Engineer: The target is Sm protein F: MATIPVNPKPFLNNLTGKPVIVKLKWGMEYKGYLVSVDSYMNLQLANTEEYIEGQFTGNLGEILISQVLFHCLYL

The starting antibody Fv, numbered sequentially along each chain, is: VH: QVQLQQSGPRLVRPSQTLSLTCAISGDTSNFGLYWWSWIRQSPSRGLEWLGRTRNSNGQPNYYAVSVKSRITVNPDTSRNQFTLQLNSVTPEDTALYYCARMLGPVQPPGSGEYWGQGTLVTVSS VL: QSALTQPASVSGSPGQSITISCTGTSSDVKDLEYVSWYQQHPDKAPKVLLYDISKRASGVSSRFSGSKSGNTASLTISGLQAEDQADYHCSSFIKNGGYVFGGGTKLTVL

In silico complex, binder last:
Amino acid sequence: MATIPVNPKPFLNNLTGKPVIVKLKWGMEYKGYLVSVDSYMNLQLANTEEYIEGQFTGNLGEILISQVLFHCLYL
Amino acid sequence: QVQLQQSGPRLVRPSQTLSLTCAISGDTSNFGLYWWSWIRQSPSRGLEWLGRTRNSNGQPNYYAVSVKSRITVNPDTSRNQFTLQLNSVTPEDTALYYCARMLGPVQPPGSGEYWGQGTLVTVSS
Amino acid sequence: QSALTQPASVSGSPGQSITISCTGTSSDVKDLEYVSWYQQHPDKAPKVLLYDISKRASGVSSRFSGSKSGNTASLTISGLQAEDQADYHCSSFIKNGGYVFGGGTKLTVL
């Protein structure tokens, strides 16, 4: 697992267009393609799948994830 | 825009099951993408979030610890509605009950939050 | 357990600014990383003012602003008006996908 660095903007920009898995501190995981990162470090994902406790819970399509909620980001 | 309309009985006897329905109208696309919650309000406890659901397979729902053993929240995407069932009620379950589509840490871009009109449910013999 | 602590009441005069606090006191909410604020007039459902600490809901006046310091979130209402007299509630997202509400604050406009 990779954690978000203190100044993560250049790292996240390099992931744009790539598949990512975002794990939130509340236990939900989102697998999708990173579309954009805004100035508040919120992530926009496309083709997003949600997993809770390892179980697929739905296709969400396009979503925003608040930056303060990141726990882990996988490549 | 979305509107939430509540229905259900206003009087329930102790030990019975309180059942409420929340019907969603307006832009009901993407019903399965949102978290649908039940909240209640009483003078003694204020606002209490009770539980939420997202999709029609019922998993995974999350419930407040205080009611976890007695509560079920079910989506019905085919009817654009979701329900609350609270078993074994006592007079302490008397409250104004709301349904809501609450904002959270993950949602589609541009999402709003919507609340139903409220249903006062009295639990007494 | 009490999860979020708010003052029971606050008051102010028209034109003044007031601040309502919301303090996380349990392990579920001590980080206060997703806080919303609600206004509730008598006999009405709560109306969201702010979400995610400081983001204003659509149509909400810029007189309402939010901030966080440590385990305390704050709602500030500037240019206080008579119609701001209402109950105000904070809420926080918690682990396992739930929410918790504060006890509420009655705002009186003198």

Analyst: All structures and outcomes here are computed predictions, not measurements.

Engineer: Round 1 changes heavy-chain proline 109 to alanine and light-chain phenylalanine 93 to proline. Pro109 rests on target Glu62, Ile63 and Leu64, and Phe93 on target Trp26 and Met28. Keep, cut, or indifferent?

Analyst: Cut; predicted binding worsens. No reliable pose emerges, so lost packing is only a possible cause.

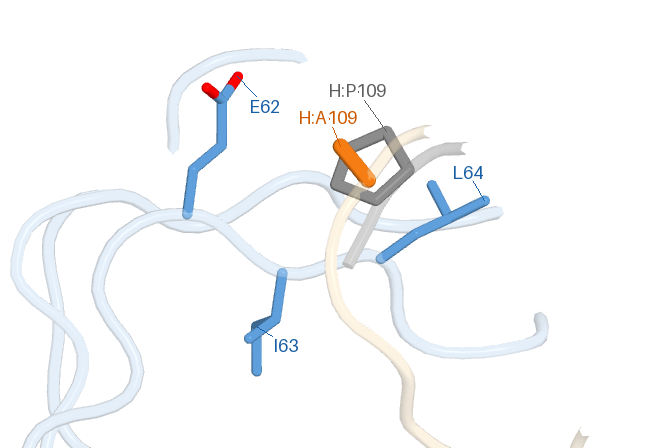
Heavy-chain proline 109 to alanine (old side chain gray, new orange) beside target Glu62, Ile63 and Leu64 (blue). These views use one predicted model apiece and draw its polar contacts as dashes; only those that persist from model to model count as bonds in the text.

Engineer: Round 2 changes heavy-chain serine 56 to leucine and light-chain isoleucine 94 to threonine. Ser56 has no consistent contact, and Ile94 grazes target Trp26. Is the binder stickier?

Analyst: Yes, predicted stickier, and it becomes the reference. Leu56 lies against target Thr57 and Gly58, and light-chain Lys55 gains a hydrogen bond to target Asn42. These gains may outweigh packing lost at target Met28.

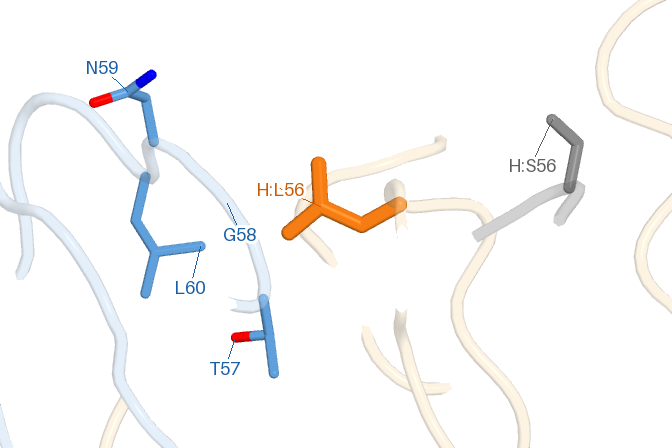
Heavy-chain serine 56 to leucine near target Thr57 and Gly58, with the old binder overlaid on the new pose.

Engineer: Round 3 changes heavy-chain arginine 54 to lysine and light-chain glutamate 33 to glutamine. The originals form salt bridges with target Glu50 and Lys25, respectively. Would I regret ordering it?

Analyst: Probably; modelled binding gets worse. Lys54 keeps its bridge, but neutral Gln33 only brushes target Lys25, Trp26 and Leu69, suggesting the lost charge pair matters.

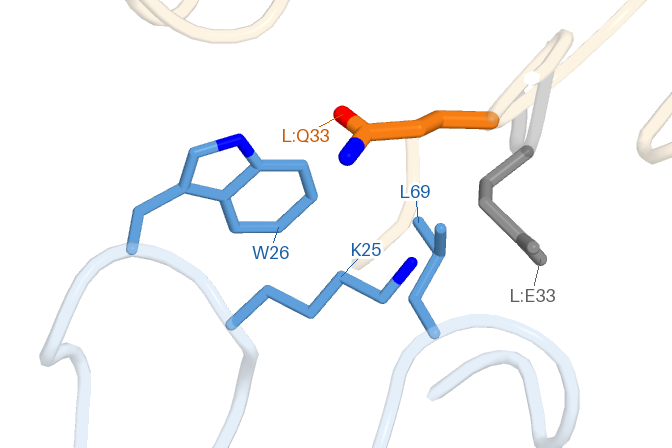
Light-chain glutamate 33 to glutamine beside target Lys25, Trp26 and Leu69.

Engineer: Round 4 changes heavy-chain prolines 105 and 108 to tyrosine. Pro105 sits against target Trp26 and shares a backbone hydrogen bond with target Ser66; Pro108 skims target Glu62 and Ile63. How does it compare?

Analyst: It probably underperforms the reference by far, and its placement is uncertain. Two bulky rings replacing rigid prolines may distort the loop.

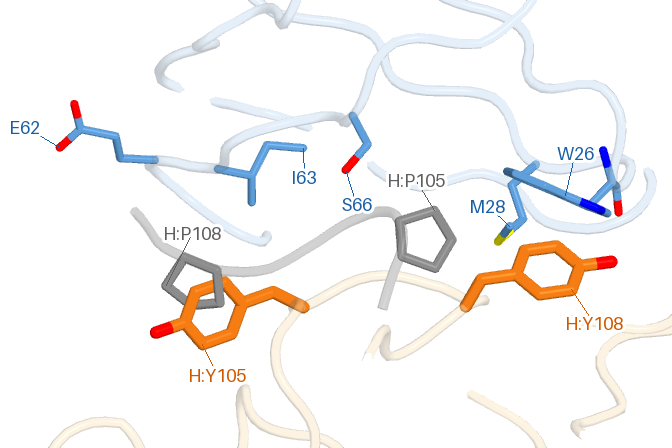
Heavy-chain prolines 105 and 108 to tyrosine, overlaid on the earlier pose near target Trp26, Glu62, Ile63 and Ser66.

Engineer: Round 5 changes heavy-chain glutamine 107 to isoleucine and proline 109 to leucine. Gln107 shares a backbone hydrogen bond with target Leu64; Pro109 contacts target Gln44, Glu62 and Ile63. Is binding increased, decreased, or unchanged?

Analyst: About unchanged in the prediction, so the reference stays. Ile107 keeps the bond, which needs no side-chain atoms. Leu109 swaps packing on target Ile63 for a backbone bond to Glu62, perhaps an even trade.

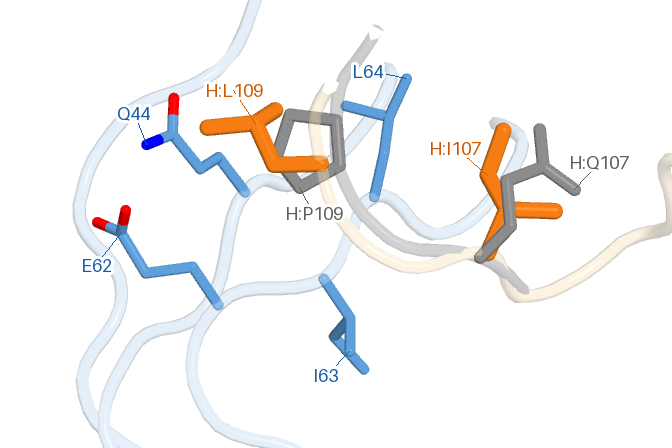
Heavy-chain glutamine 107 to isoleucine and proline 109 to leucine beside target Gln44, Glu62 and Leu64.

Engineer: Round 6 changes heavy-chain arginine 54 to tyrosine and proline 60 to glutamine. Arg54 pairs with target Glu50, and Pro60 grazes target Thr57. Keep, cut, or indifferent?

Analyst: Cut; computed binding worsens. Gln60 brushes target Ile52. Tyr54 packs and hydrogen-bonds with target Glu50, probably a poor replacement for charge pairing.

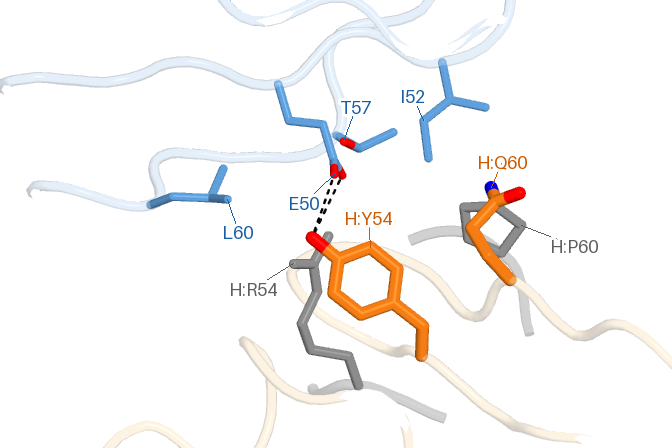
Heavy-chain arginine 54 to tyrosine and proline 60 to glutamine beside target Glu50, Ile52 and Thr57.

Engineer: Round 7 changes heavy-chain glutamine 107 to methionine and light-chain lysine 95 to leucine. Gln107 bonds to target Leu64, and Lys95 skims target Trp26. Any stickier?

Analyst: No, predicted about equally sticky, so neither is kept. The backbone bond and the glancing contact both persist, suggesting these side chains contribute little.

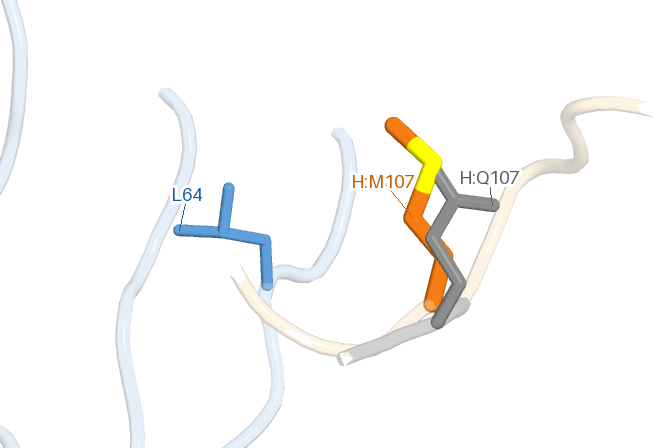
Heavy-chain glutamine 107 to methionine beside target Leu64.

Engineer: Round 8 changes heavy-chain arginine 54 to leucine and light-chain phenylalanine 93 to arginine. The originals meet target Glu50 and Trp26, respectively. Would I regret this order?

Analyst: Probably; predicted binding gets far worse, with no dependable pose. Removing a salt bridge and putting charge into a hydrophobic contact could both hurt.

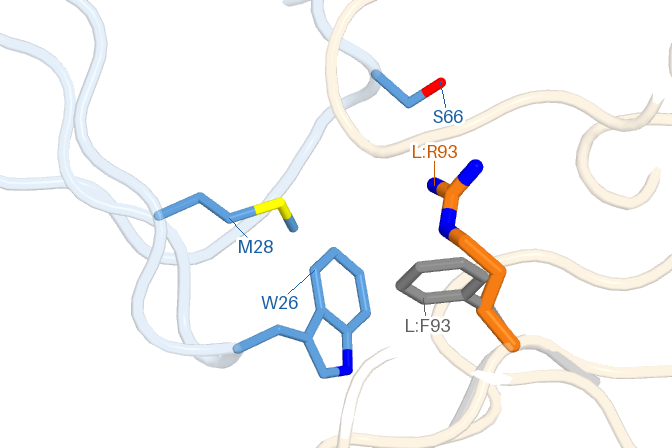
Light-chain phenylalanine 93 to arginine, overlaid on the earlier pose near target Trp26 and Met28.

Engineer: Round 9 changes heavy-chain prolines 60 and 108 to leucine. Pro60 lightly touches target Thr57, as Pro108 does target Glu62 and Ile63. How does it compare?

Analyst: It probably outperforms the reference, and replaces it. Heavy-chain Leu60 settles against target Thr57, and heavy-chain Asn57 against target Phe56 and Thr57, while Leu108 only grazes target Glu62. Better coverage of the Thr57 strand may explain the gain.

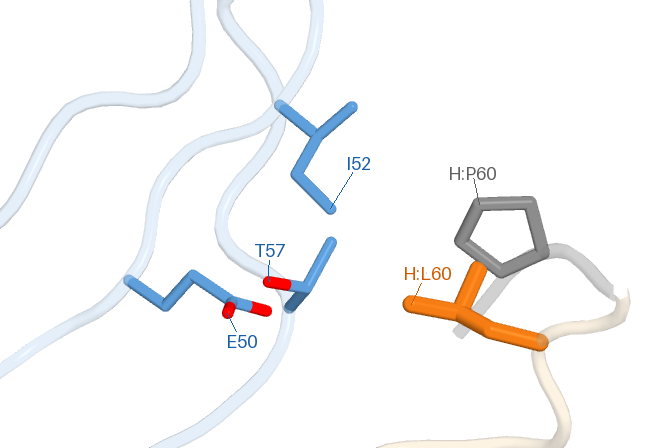
Heavy-chain proline 60 to leucine beside target Glu50, Ile52 and Thr57.

Engineer: Round 10 changes heavy-chain arginine 54 to tryptophan and asparagine 57 to leucine. Arg54 bridges to target Glu50; Asn57 rests on target Phe56 and Thr57. Is binding increased, decreased, or unchanged?

Analyst: Sharply decreased in the prediction, without a trustworthy pose. Tryptophan's bulk and missing charge are plausible causes, though Leu57 may contribute.

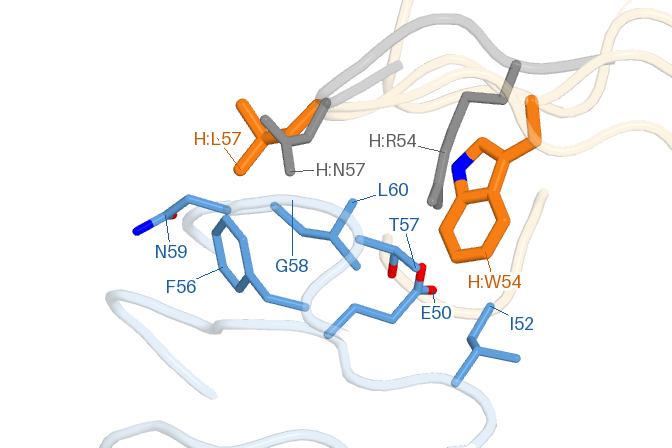
Heavy-chain arginine 54 to tryptophan and asparagine 57 to leucine, overlaid on the earlier pose near target Glu50, Phe56 and Thr57.

Engineer: Round 11 changes heavy-chain leucine 60 to tyrosine and proline 105 to valine. The leucine contacts target Thr57, and the proline target Trp26 and Ser66. Keep, cut, or indifferent?

Analyst: Cut; modelled binding worsens. Those contacts survive and Tyr60 adds target Ile52, so the contacts don't explain the decline.

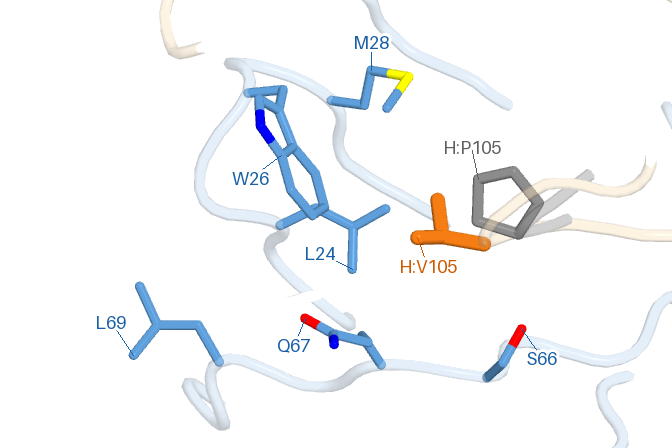
Heavy-chain proline 105 to valine beside target Trp26 and Ser66.

Engineer: Round 12 changes heavy-chain arginine 54 to tyrosine, valine 106 to phenylalanine and leucine 108 to methionine. Arg54 pairs with target Glu50, Val106 nestles against target Tyr30 and Ile63, and Leu108 brushes target Glu62. Stickier?

Analyst: No, predicted far less sticky, with no clear placement. Phe106 may overcrowd its site, compounding the loss of charge at 54.

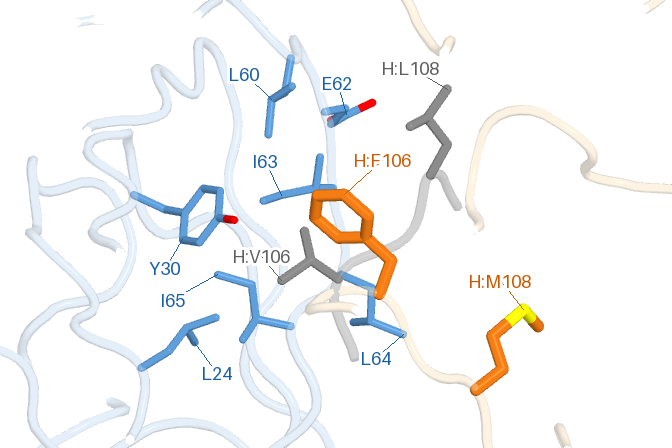
Heavy-chain valine 106 to phenylalanine and leucine 108 to methionine beside target Tyr30, Glu62 and Ile63.

Engineer: Round 13 changes heavy-chain valine 106 to isoleucine and light-chain threonine 94 to asparagine. Val106 contacts target Tyr30 and Ile63; Thr94 skims target Trp26. Would I regret ordering it?

Analyst: Not really; expected binding is about unchanged, and the reference stays. Ile106 also reaches target Leu24 and Ile65, and Asn94 makes a backbone hydrogen bond to target Trp26. A slightly larger aliphatic residue seems to fit, without evident benefit.

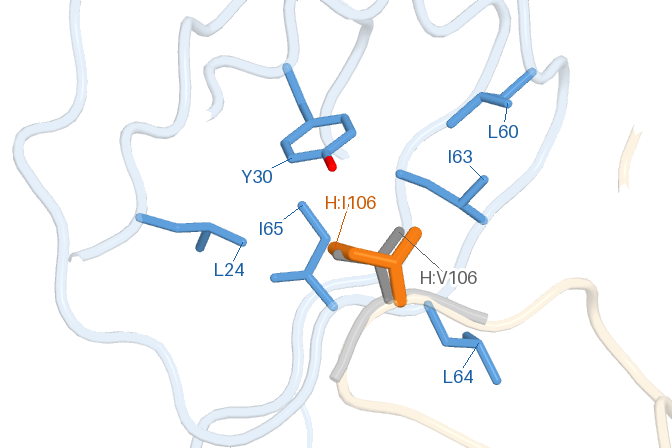
Heavy-chain valine 106 to isoleucine beside target Leu24, Tyr30, Ile63 and Ile65.

Engineer: Round 14 changes heavy-chain leucine 108 to phenylalanine, light-chain tyrosine 34 to phenylalanine and light-chain glycine 97 to leucine. Leu108 grazes target Glu62, Tyr34 rests on target Ser66, and Gly97 has no stable contact. How does it compare?

Analyst: It probably outperforms the reference, and takes its place. Phe108 covers target Leu60 and Ile63, Phe34 meets target Trp26, and Leu97 reaches target Trp26 and Met28. Added hydrophobic burial likely outweighs the backbone bond heavy-chain Pro105 loses, though no single substitution can be credited.

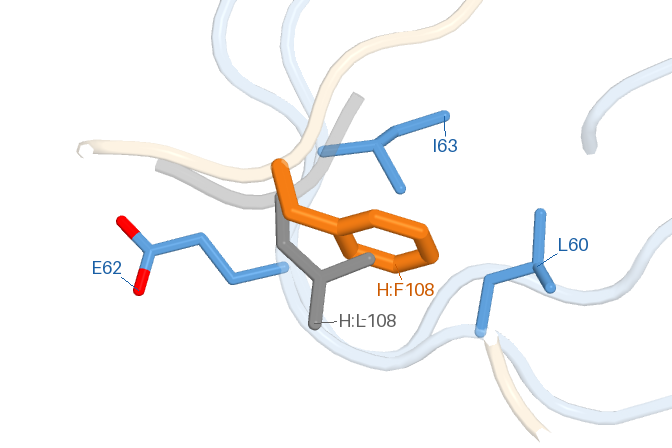
Heavy-chain leucine 108 to phenylalanine beside target Leu60, Glu62 and Ile63.

Engineer: Round 15 changes heavy-chain leucine 33 to valine and arginine 54 to glutamate. The originals contact target Leu60 and Glu50, respectively. Is binding increased, decreased, or unchanged?

Analyst: Greatly decreased in the prediction. Val33 keeps its contact, but Glu54 disengages, probably repelled by target Glu50, and heavy-chain Leu56 and Asn57 lose their packing.

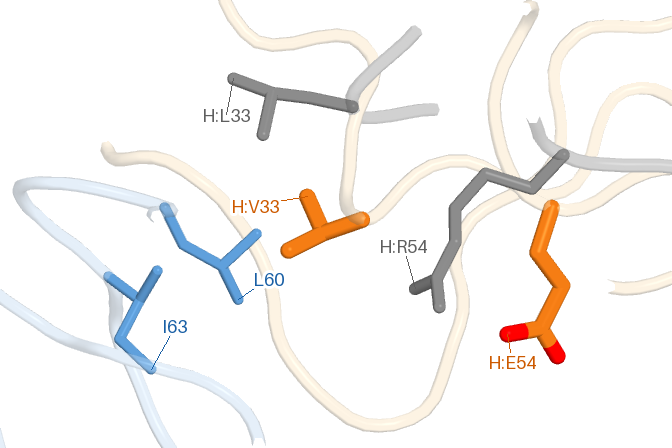
Heavy-chain leucine 33 to valine and arginine 54 to glutamate, with target Leu60 and Ile63 and the old binder overlaid on the new pose.

Engineer: Which design ranks best overall?

Analyst: The one carrying the substitutions from rounds 2, 9 and 14. It has a confidently modelled interface and is predicted to bind far better than the start: VH: QVQLQQSGPRLVRPSQTLSLTCAISGDTSNFGLYWWSWIRQSPSRGLEWLGRTRNLNGQLNYYAVSVKSRITVNPDTSRNQFTLQLNSVTPEDTALYYCARMLGPVQFPGSGEYWGQGTLVTVSS VL: QSALTQPASVSGSPGQSITISCTGTSSDVKDLEFVSWYQQHPDKAPKVLLYDISKRASGVSSRFSGSKSGNTASLTISGLQAEDQADYHCSSFTKNLGYVFGGGTKLTVL

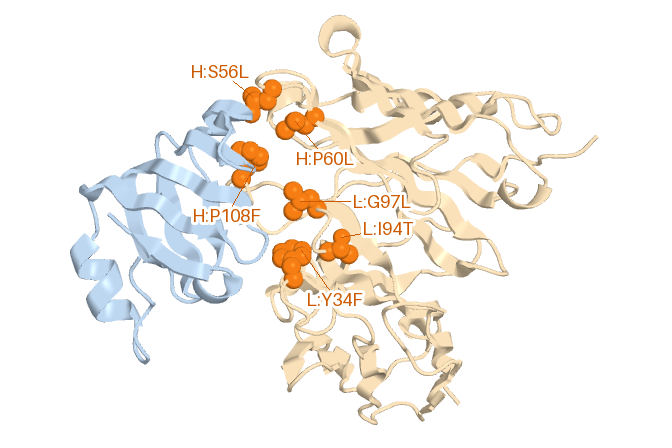
The final complex, with the target pale blue, the binder pale orange and side chains that differ from the start as orange spheres.

Engineer: What does this target want from a binder?

Analyst: The predictions favor hydrophobic cover at two patches. Target Trp26 takes heavy-chain Pro105 and light-chain Phe34, Phe93 and Leu97, the last two also covering target Met28. The patch around target Ile63 takes valine or isoleucine at heavy-chain 106 and phenylalanine at 108. Between those positions, 107 bonds through its backbone and tolerates different side chains.

They also favor two charge pairs, heavy-chain Arg54 with target Glu50 and light-chain Glu33 with target Lys25, plus heavy-chain Leu56, Asn57 and Leu60 along target Phe56 to Gly58.

They disfavor replacing either charged binder residue, heavy-chain Pro105 or light-chain Phe93, or putting an aromatic ring at heavy-chain 106. Because substitutions always come in groups here, each single-position preference remains an inference.